Researcher: A tryptophan sits just ahead of the two active-site cysteines of our target, thioredoxin, on the surface facing a 73-residue minibinder.

The target sequence is MAIEATPANFDEQLGGPMTLVDFWADWCGPCKIMAPVLEQLEQEFGDRIKFVQFDVEQSETIPQRYKVMSIPSLVLFKDGVAKEKVTGIYPKEKLAHYLNRKLAEEK

The binder starts as DLKYKYFVYNLVEYMVRNGEKLPTIEELLKQGYSKKEIEEVIEWALENPELYKKYEKEARKMAEEEKKFKHLQ

How do they meet?

Modeller: The binder's first helix lies against that tryptophan, W27, and the target loop from M69 to I71. All the structures and binding effects here come from computation rather than measurement, and may be mistaken. Each binder mutant is made from, and compared with, the best design so far, called the reference.

Researcher: What about Y6R with Q31D? In helix 1, Y6 rests against target W27, V56, M69, S70 and I71, while Q31 in helix 2 grazes target P30, I33 and I89.

Modeller: Predicted affinity falls sharply, and the mutant has no reliable placement. Putting a charge into a largely hydrophobic patch is a plausible cause, but the two mutations cannot be separated here.

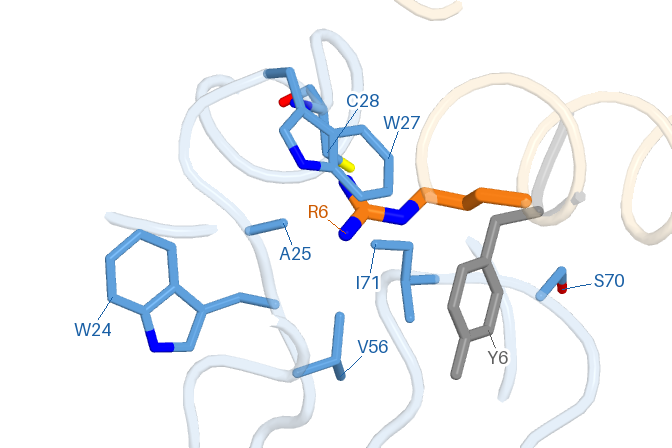
Y6R overlaid on the earlier pose, with the old side chain gray, the new one orange and target residues, including W27, V56 and I71, blue. Dashes in these pictures mark polar contacts in a single prediction; the description keeps to bonds found in a majority of the models.

Researcher: And K30F, where the helix 2 lysine only brushes target I33 and I89?

Modeller: It is predicted to be neutral, so the reference stays. The phenylalanine just skims I33, probably burying too little surface to matter.

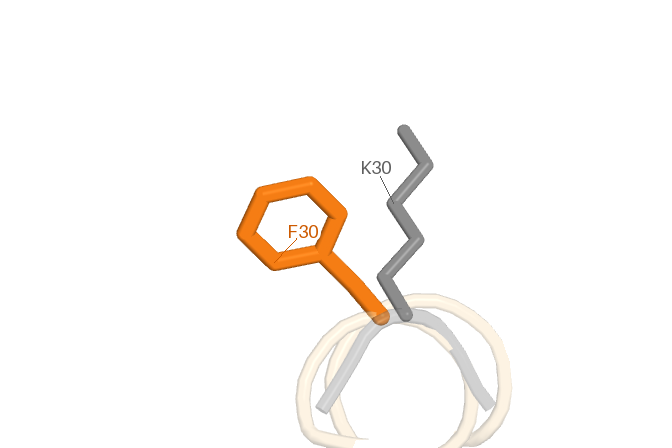
K30F, with no target residue near enough to be drawn.

Researcher: N10 in helix 1 makes marginal contact with target S70. What does N10H do?

Modeller: The modelled interaction gets much stronger, and this mutant becomes the reference. Histidine both presses against S70 and hydrogen bonds to it, suggesting that a ring with polar nitrogens suits this small hydroxyl residue. Elsewhere, binder M62 reaches target K67, while Y6 gives up target M69 and S70.

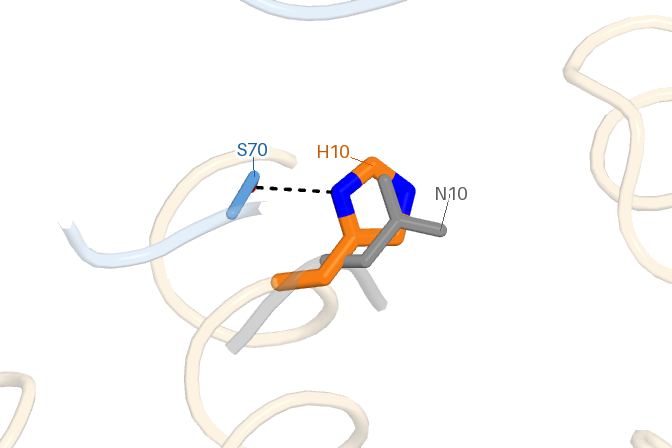
N10H beside target S70.

Researcher: What if H10S replaces that ring and its bond to S70 with a serine?

Modeller: That is computed to be unfavorable. Serine can hydrogen bond, but it hardly reaches S70 and is probably too short. Binder E13 also loses its packing against target M69.

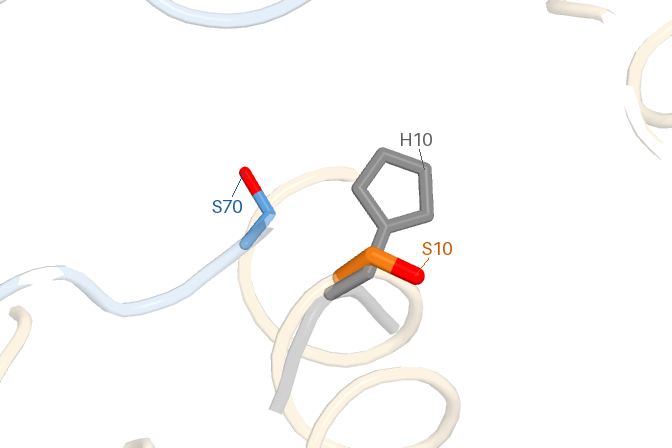
H10S beside target S70.

Researcher: Take L2Y with E13H, both in helix 1. L2 lies against target E57 and E60, and E13 leans on target M69 and hydrogen bonds to S70.

Modeller: Predicted affinity falls. Yet the tyrosine adds hydrogen bonds to E57 and E60, and the histidine keeps both of the glutamate's contacts. The contacts don't explain the loss, and neither mutation can be singled out.

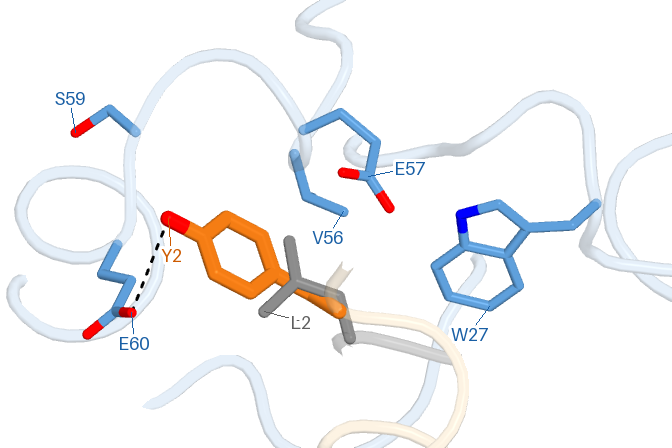
L2Y near target W27, E57 and E60.

Researcher: How does Y6K fare? The tyrosine now sits against target W27, V56 and I71.

Modeller: It is predicted to be severely damaging, and no dependable bound arrangement emerges. A flexible, charged lysine presumably cannot replace a broad aromatic face among those nonpolar side chains.

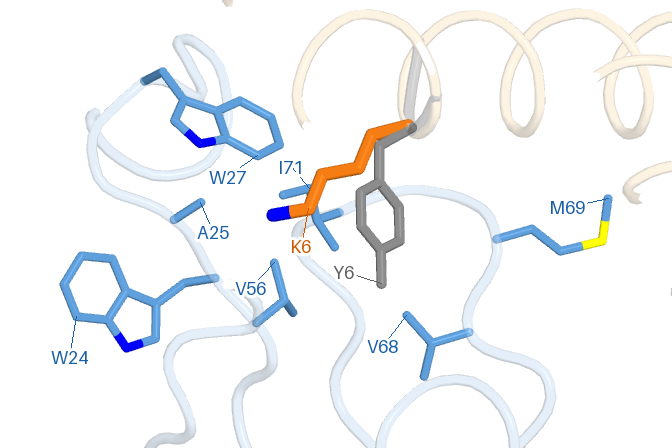
Y6K overlaid on the earlier pose, near target W27, V56 and I71.

Researcher: E13K reverses the charge on the residue touching target M69 and S70. What follows?

Modeller: The modelled interaction gets much weaker. Lysine still meets M69, but the bond to S70 disappears, as does binder H10's hold on that serine. The glutamate may help keep the histidine in position, one helical turn away.

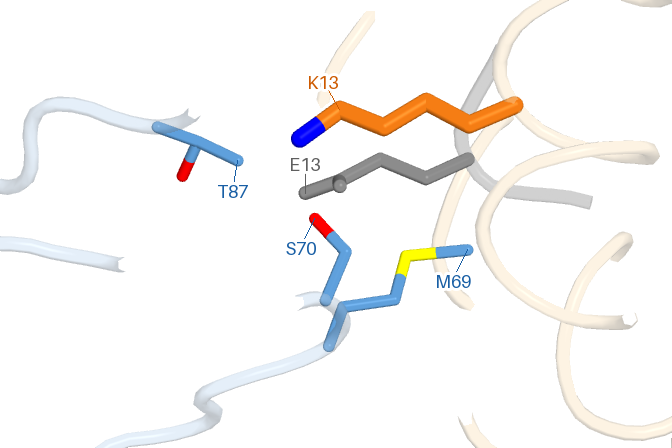
E13K with target M69, S70 and T87.

Researcher: And E13M, an uncharged replacement at the same M69 and S70 contact?

Modeller: It is predicted to be deleterious, though less so than lysine. Methionine keeps the M69 packing, but neither it nor binder H10 bonds to S70. Nonpolar contact alone seems insufficient here.

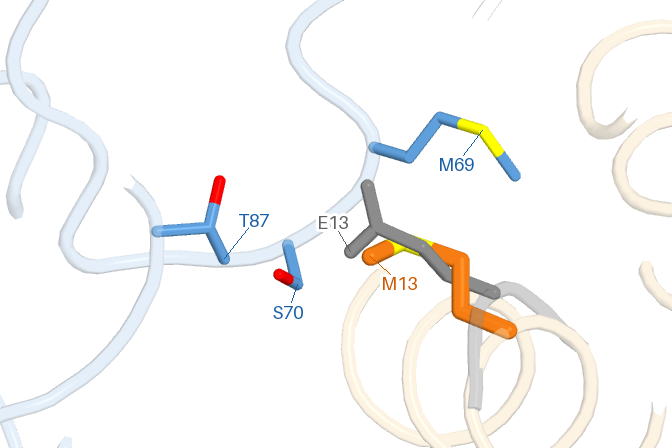
E13M with target M69, S70 and T87.

Researcher: In the binder's tail, E66 forms a salt bridge with target K85, and F69 has no consistent partner. What about E66D with F69Y?

Modeller: Predicted affinity rises, and both mutations join the reference. The shorter aspartate keeps the bridge and also meets target K67, the tyrosine settles against target T87, and binder L72 gains a backbone hydrogen bond to target Y90. The tail may fit more closely, though either mutation could be responsible.

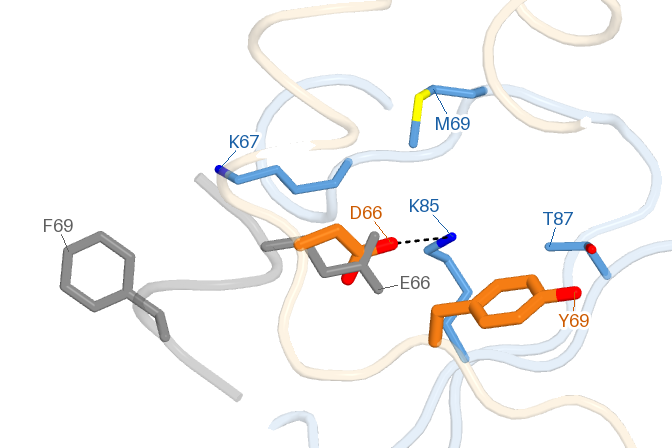
E66D and F69Y near target K67, K85 and T87, with the old binder overlaid on the new pose.

Researcher: What happens with E13I, a branched side chain in place of the glutamate on target M69 and S70?

Modeller: It is computed to be strongly unfavorable. Isoleucine touches M69, but binder positions 10 and 13 both lose their bonds to S70, and binder A63 comes off M69. The missing polar group is again a likely cause.

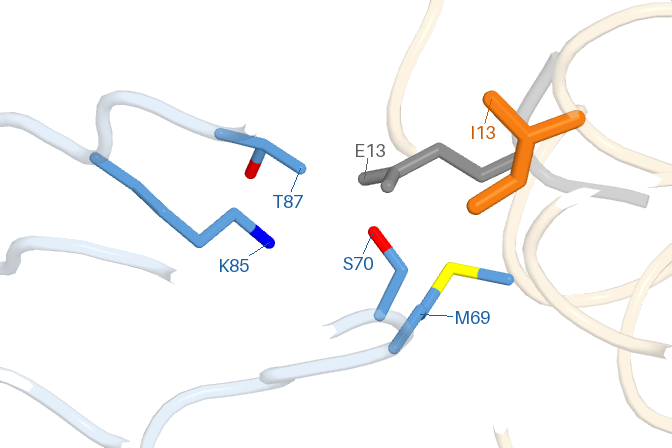
E13I among target M69, S70, K85 and T87.

Researcher: Tail residue K68 runs along target A82, K83 and E84, pairing its backbone with that of K85. What does K68N do?

Modeller: The mutation is predicted to be beneficial and is carried forward. Asparagine lets go of A82 but keeps the rest, while binder M62 gains target Q64 and binder K70 gains target V86. Removing a positive charge near two target lysines may ease repulsion along this strand.

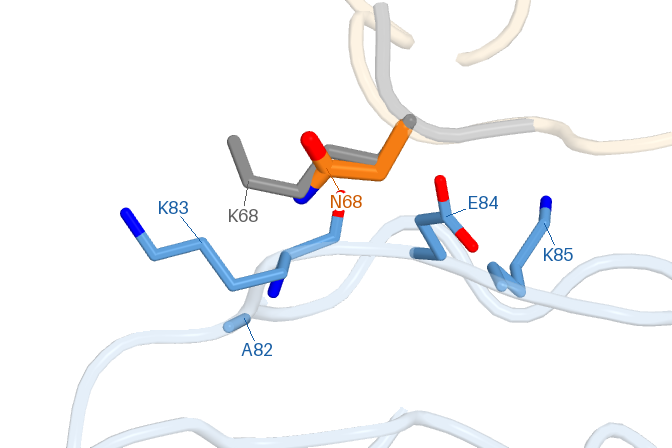
K68N along target A82, K83, E84 and K85.

Researcher: Consider Q31Y with E65D. Q31 lightly touches target P30 and I89, and E65 in helix 4 forms a salt bridge with target K67.

Modeller: Predicted affinity falls steeply. The tyrosine gains packing with target P30 and G88 and a hydrogen bond to the I71 backbone, but the aspartate scarcely reaches K67, and binder H10 loses its bond to target S70. Those losses may outweigh the gains, with each mutation's share unknown.

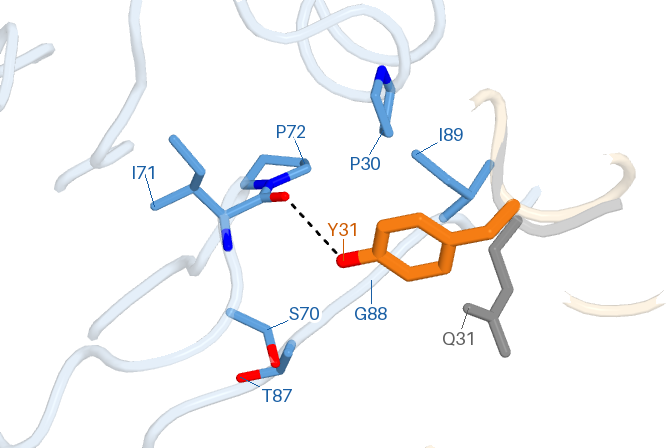
Q31Y near target P30, I71, G88 and I89.

Researcher: What about Y6A, removing the ring that lies on target W27, V56 and I71?

Modeller: The modelled interaction gets far weaker. Alanine retains only W27, and although binder L2 picks up W27 and V56, both H10 and E13 lose hydrogen bonds to target S70. The ring probably fills this patch and steadies the neighbouring polar contacts too.

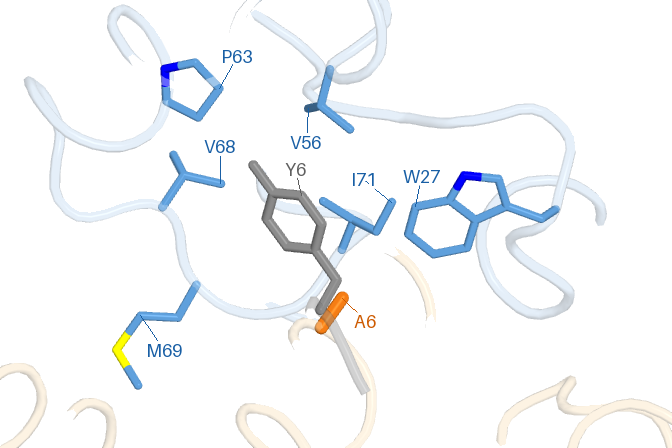
Y6A facing target W27, V56 and I71.

Researcher: Y33, in a binder loop, rests on target P30. How does Y33M compare?

Modeller: It is computed to be unfavorable. Methionine still touches P30, so the contacts offer no clear explanation, though a flat aromatic ring often suits proline better than a flexible chain does.

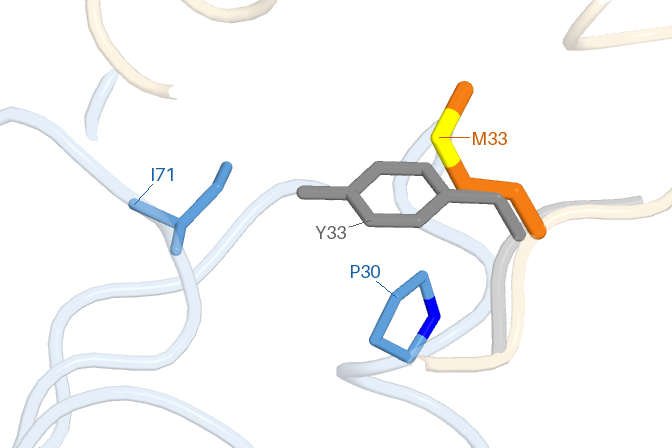
Y33M with target P30 and I71.

Researcher: And L2Y with L72W? L2 contacts target E57 and E60. In the tail, L72 nestles among target V86, Y90, K94 and Y98, with its backbone bonded to Y90.

Modeller: Together they are predicted to be damaging. The tyrosine adds a hydrogen bond to E60. The tryptophan adds target L95, and its backbone bonds to target K85 instead of Y90. However, binder E13 loses a salt bridge with K85, and N68 comes off target K83 and E84. Extra bulk may shift the tail, but L2Y also appears in an earlier losing pair, so either could be at fault.

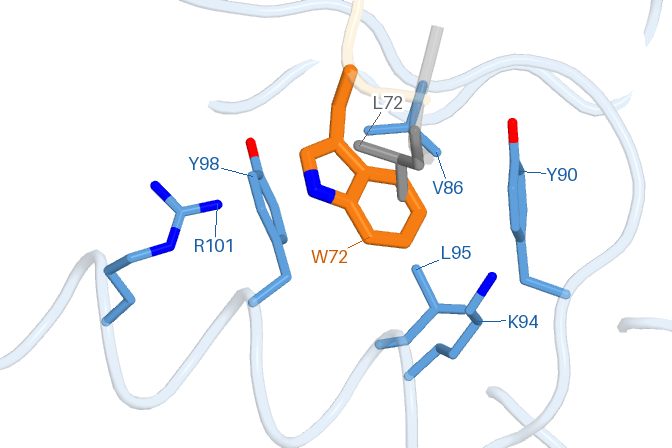
L72W among target V86, Y90, L95 and Y98, with the old binder overlaid on the new pose.

Researcher: H10N restores the starting residue where histidine packs against and bonds to target S70. What is the effect now?

Modeller: Predicted affinity falls a long way. Asparagine touches S70 but hydrogen bonds to the target I71 backbone instead, and binder M62 and K70 lose target Q64 and V86, respectively. Together with the serine mutant, this suggests that histidine's particular reach and geometry matter.

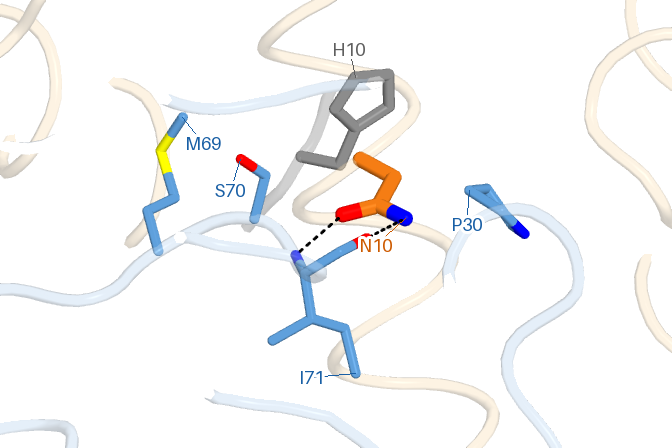
H10N near target M69, S70 and I71.

Researcher: What does L2N do to the leucine lying against target E57 and E60?

Modeller: It is predicted to be tolerated, with no real change, and the reference keeps leucine. Asparagine touches and hydrogen bonds to E57, while binder K5 loses its salt bridge with E60. The two effects may cancel.

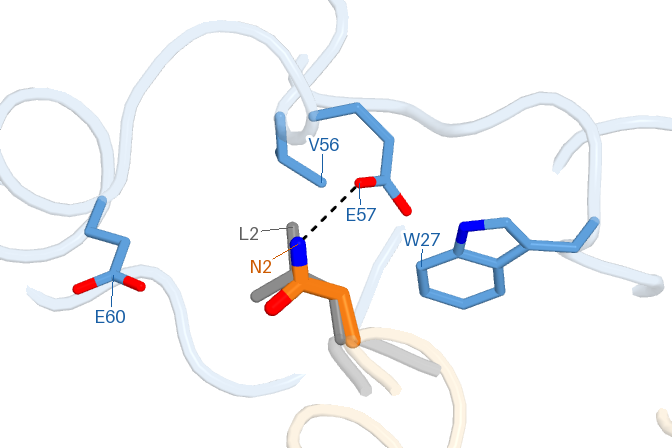
L2N near target W27, V56, E57 and E60.

Researcher: And E65P, at the helix 4 glutamate that bridges to target K67?

Modeller: The modelled interaction gets weaker. Proline makes only glancing contact with K67, and binder E13 loses its links to target K85 and the S70 backbone. The lost K67 bridge is a likely contributor, as in the mutant containing E65D, and proline may also distort the helix.

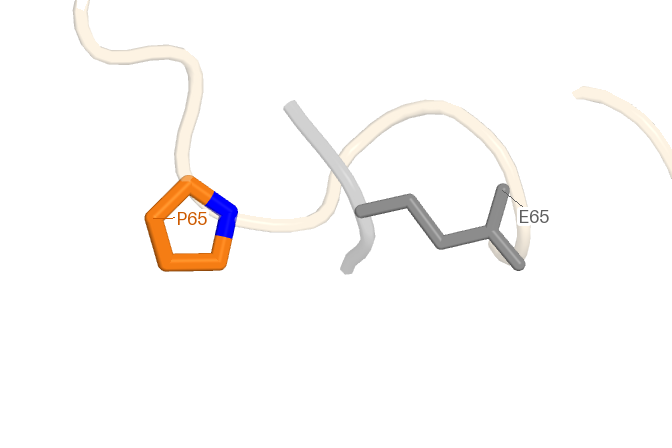
E65P, with the old binder overlaid on the new pose and no target residue near enough to be drawn.

Researcher: Which design comes out best overall?

Modeller: The one carrying N10H, E66D, K68N and F69Y. Its predicted affinity is far above that of the starting design, and its interface is modelled with confidence.

Its sequence is DLKYKYFVYHLVEYMVRNGEKLPTIEELLKQGYSKKEIEEVIEWALENPELYKKYEKEARKMAEEDKNYKHLQ

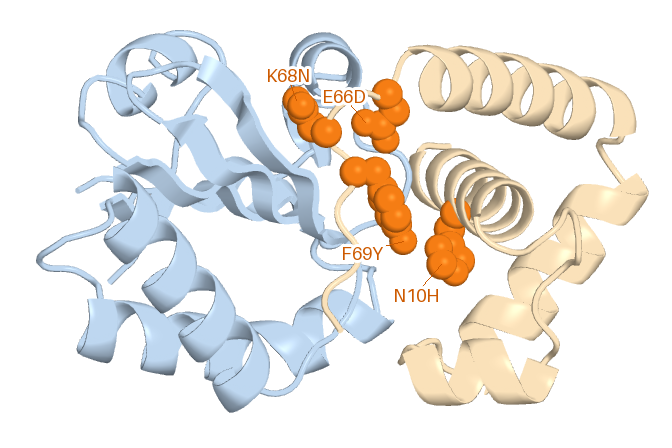
The whole final complex, with the target pale blue, the binder pale orange and side chains that differ from the start as orange spheres.

Researcher: So what does this target want from a binder?

Modeller: On helix 1, the predictions favor an aromatic ring at position 6 against target W27, V56 and I71, with histidine at 10 and glutamate at 13 both bonding to target S70. They also favor tyrosine at 33 on target P30 and an acid at 65 long enough to reach target K67. The tail does best following the target strand around K85, with neutral asparagine at 68 and the combination of aspartate at 66 and tyrosine at 69, while leucine at 72 sits between target V86 and Y98.

Binder positions 2 and 30 each accept a quite different residue. The predictions argue against a positive or tiny side chain at 6, a smaller polar one at 10, a positive or nonpolar one at 13, proline at 65, and added bulk that comes at the expense of existing polar contacts.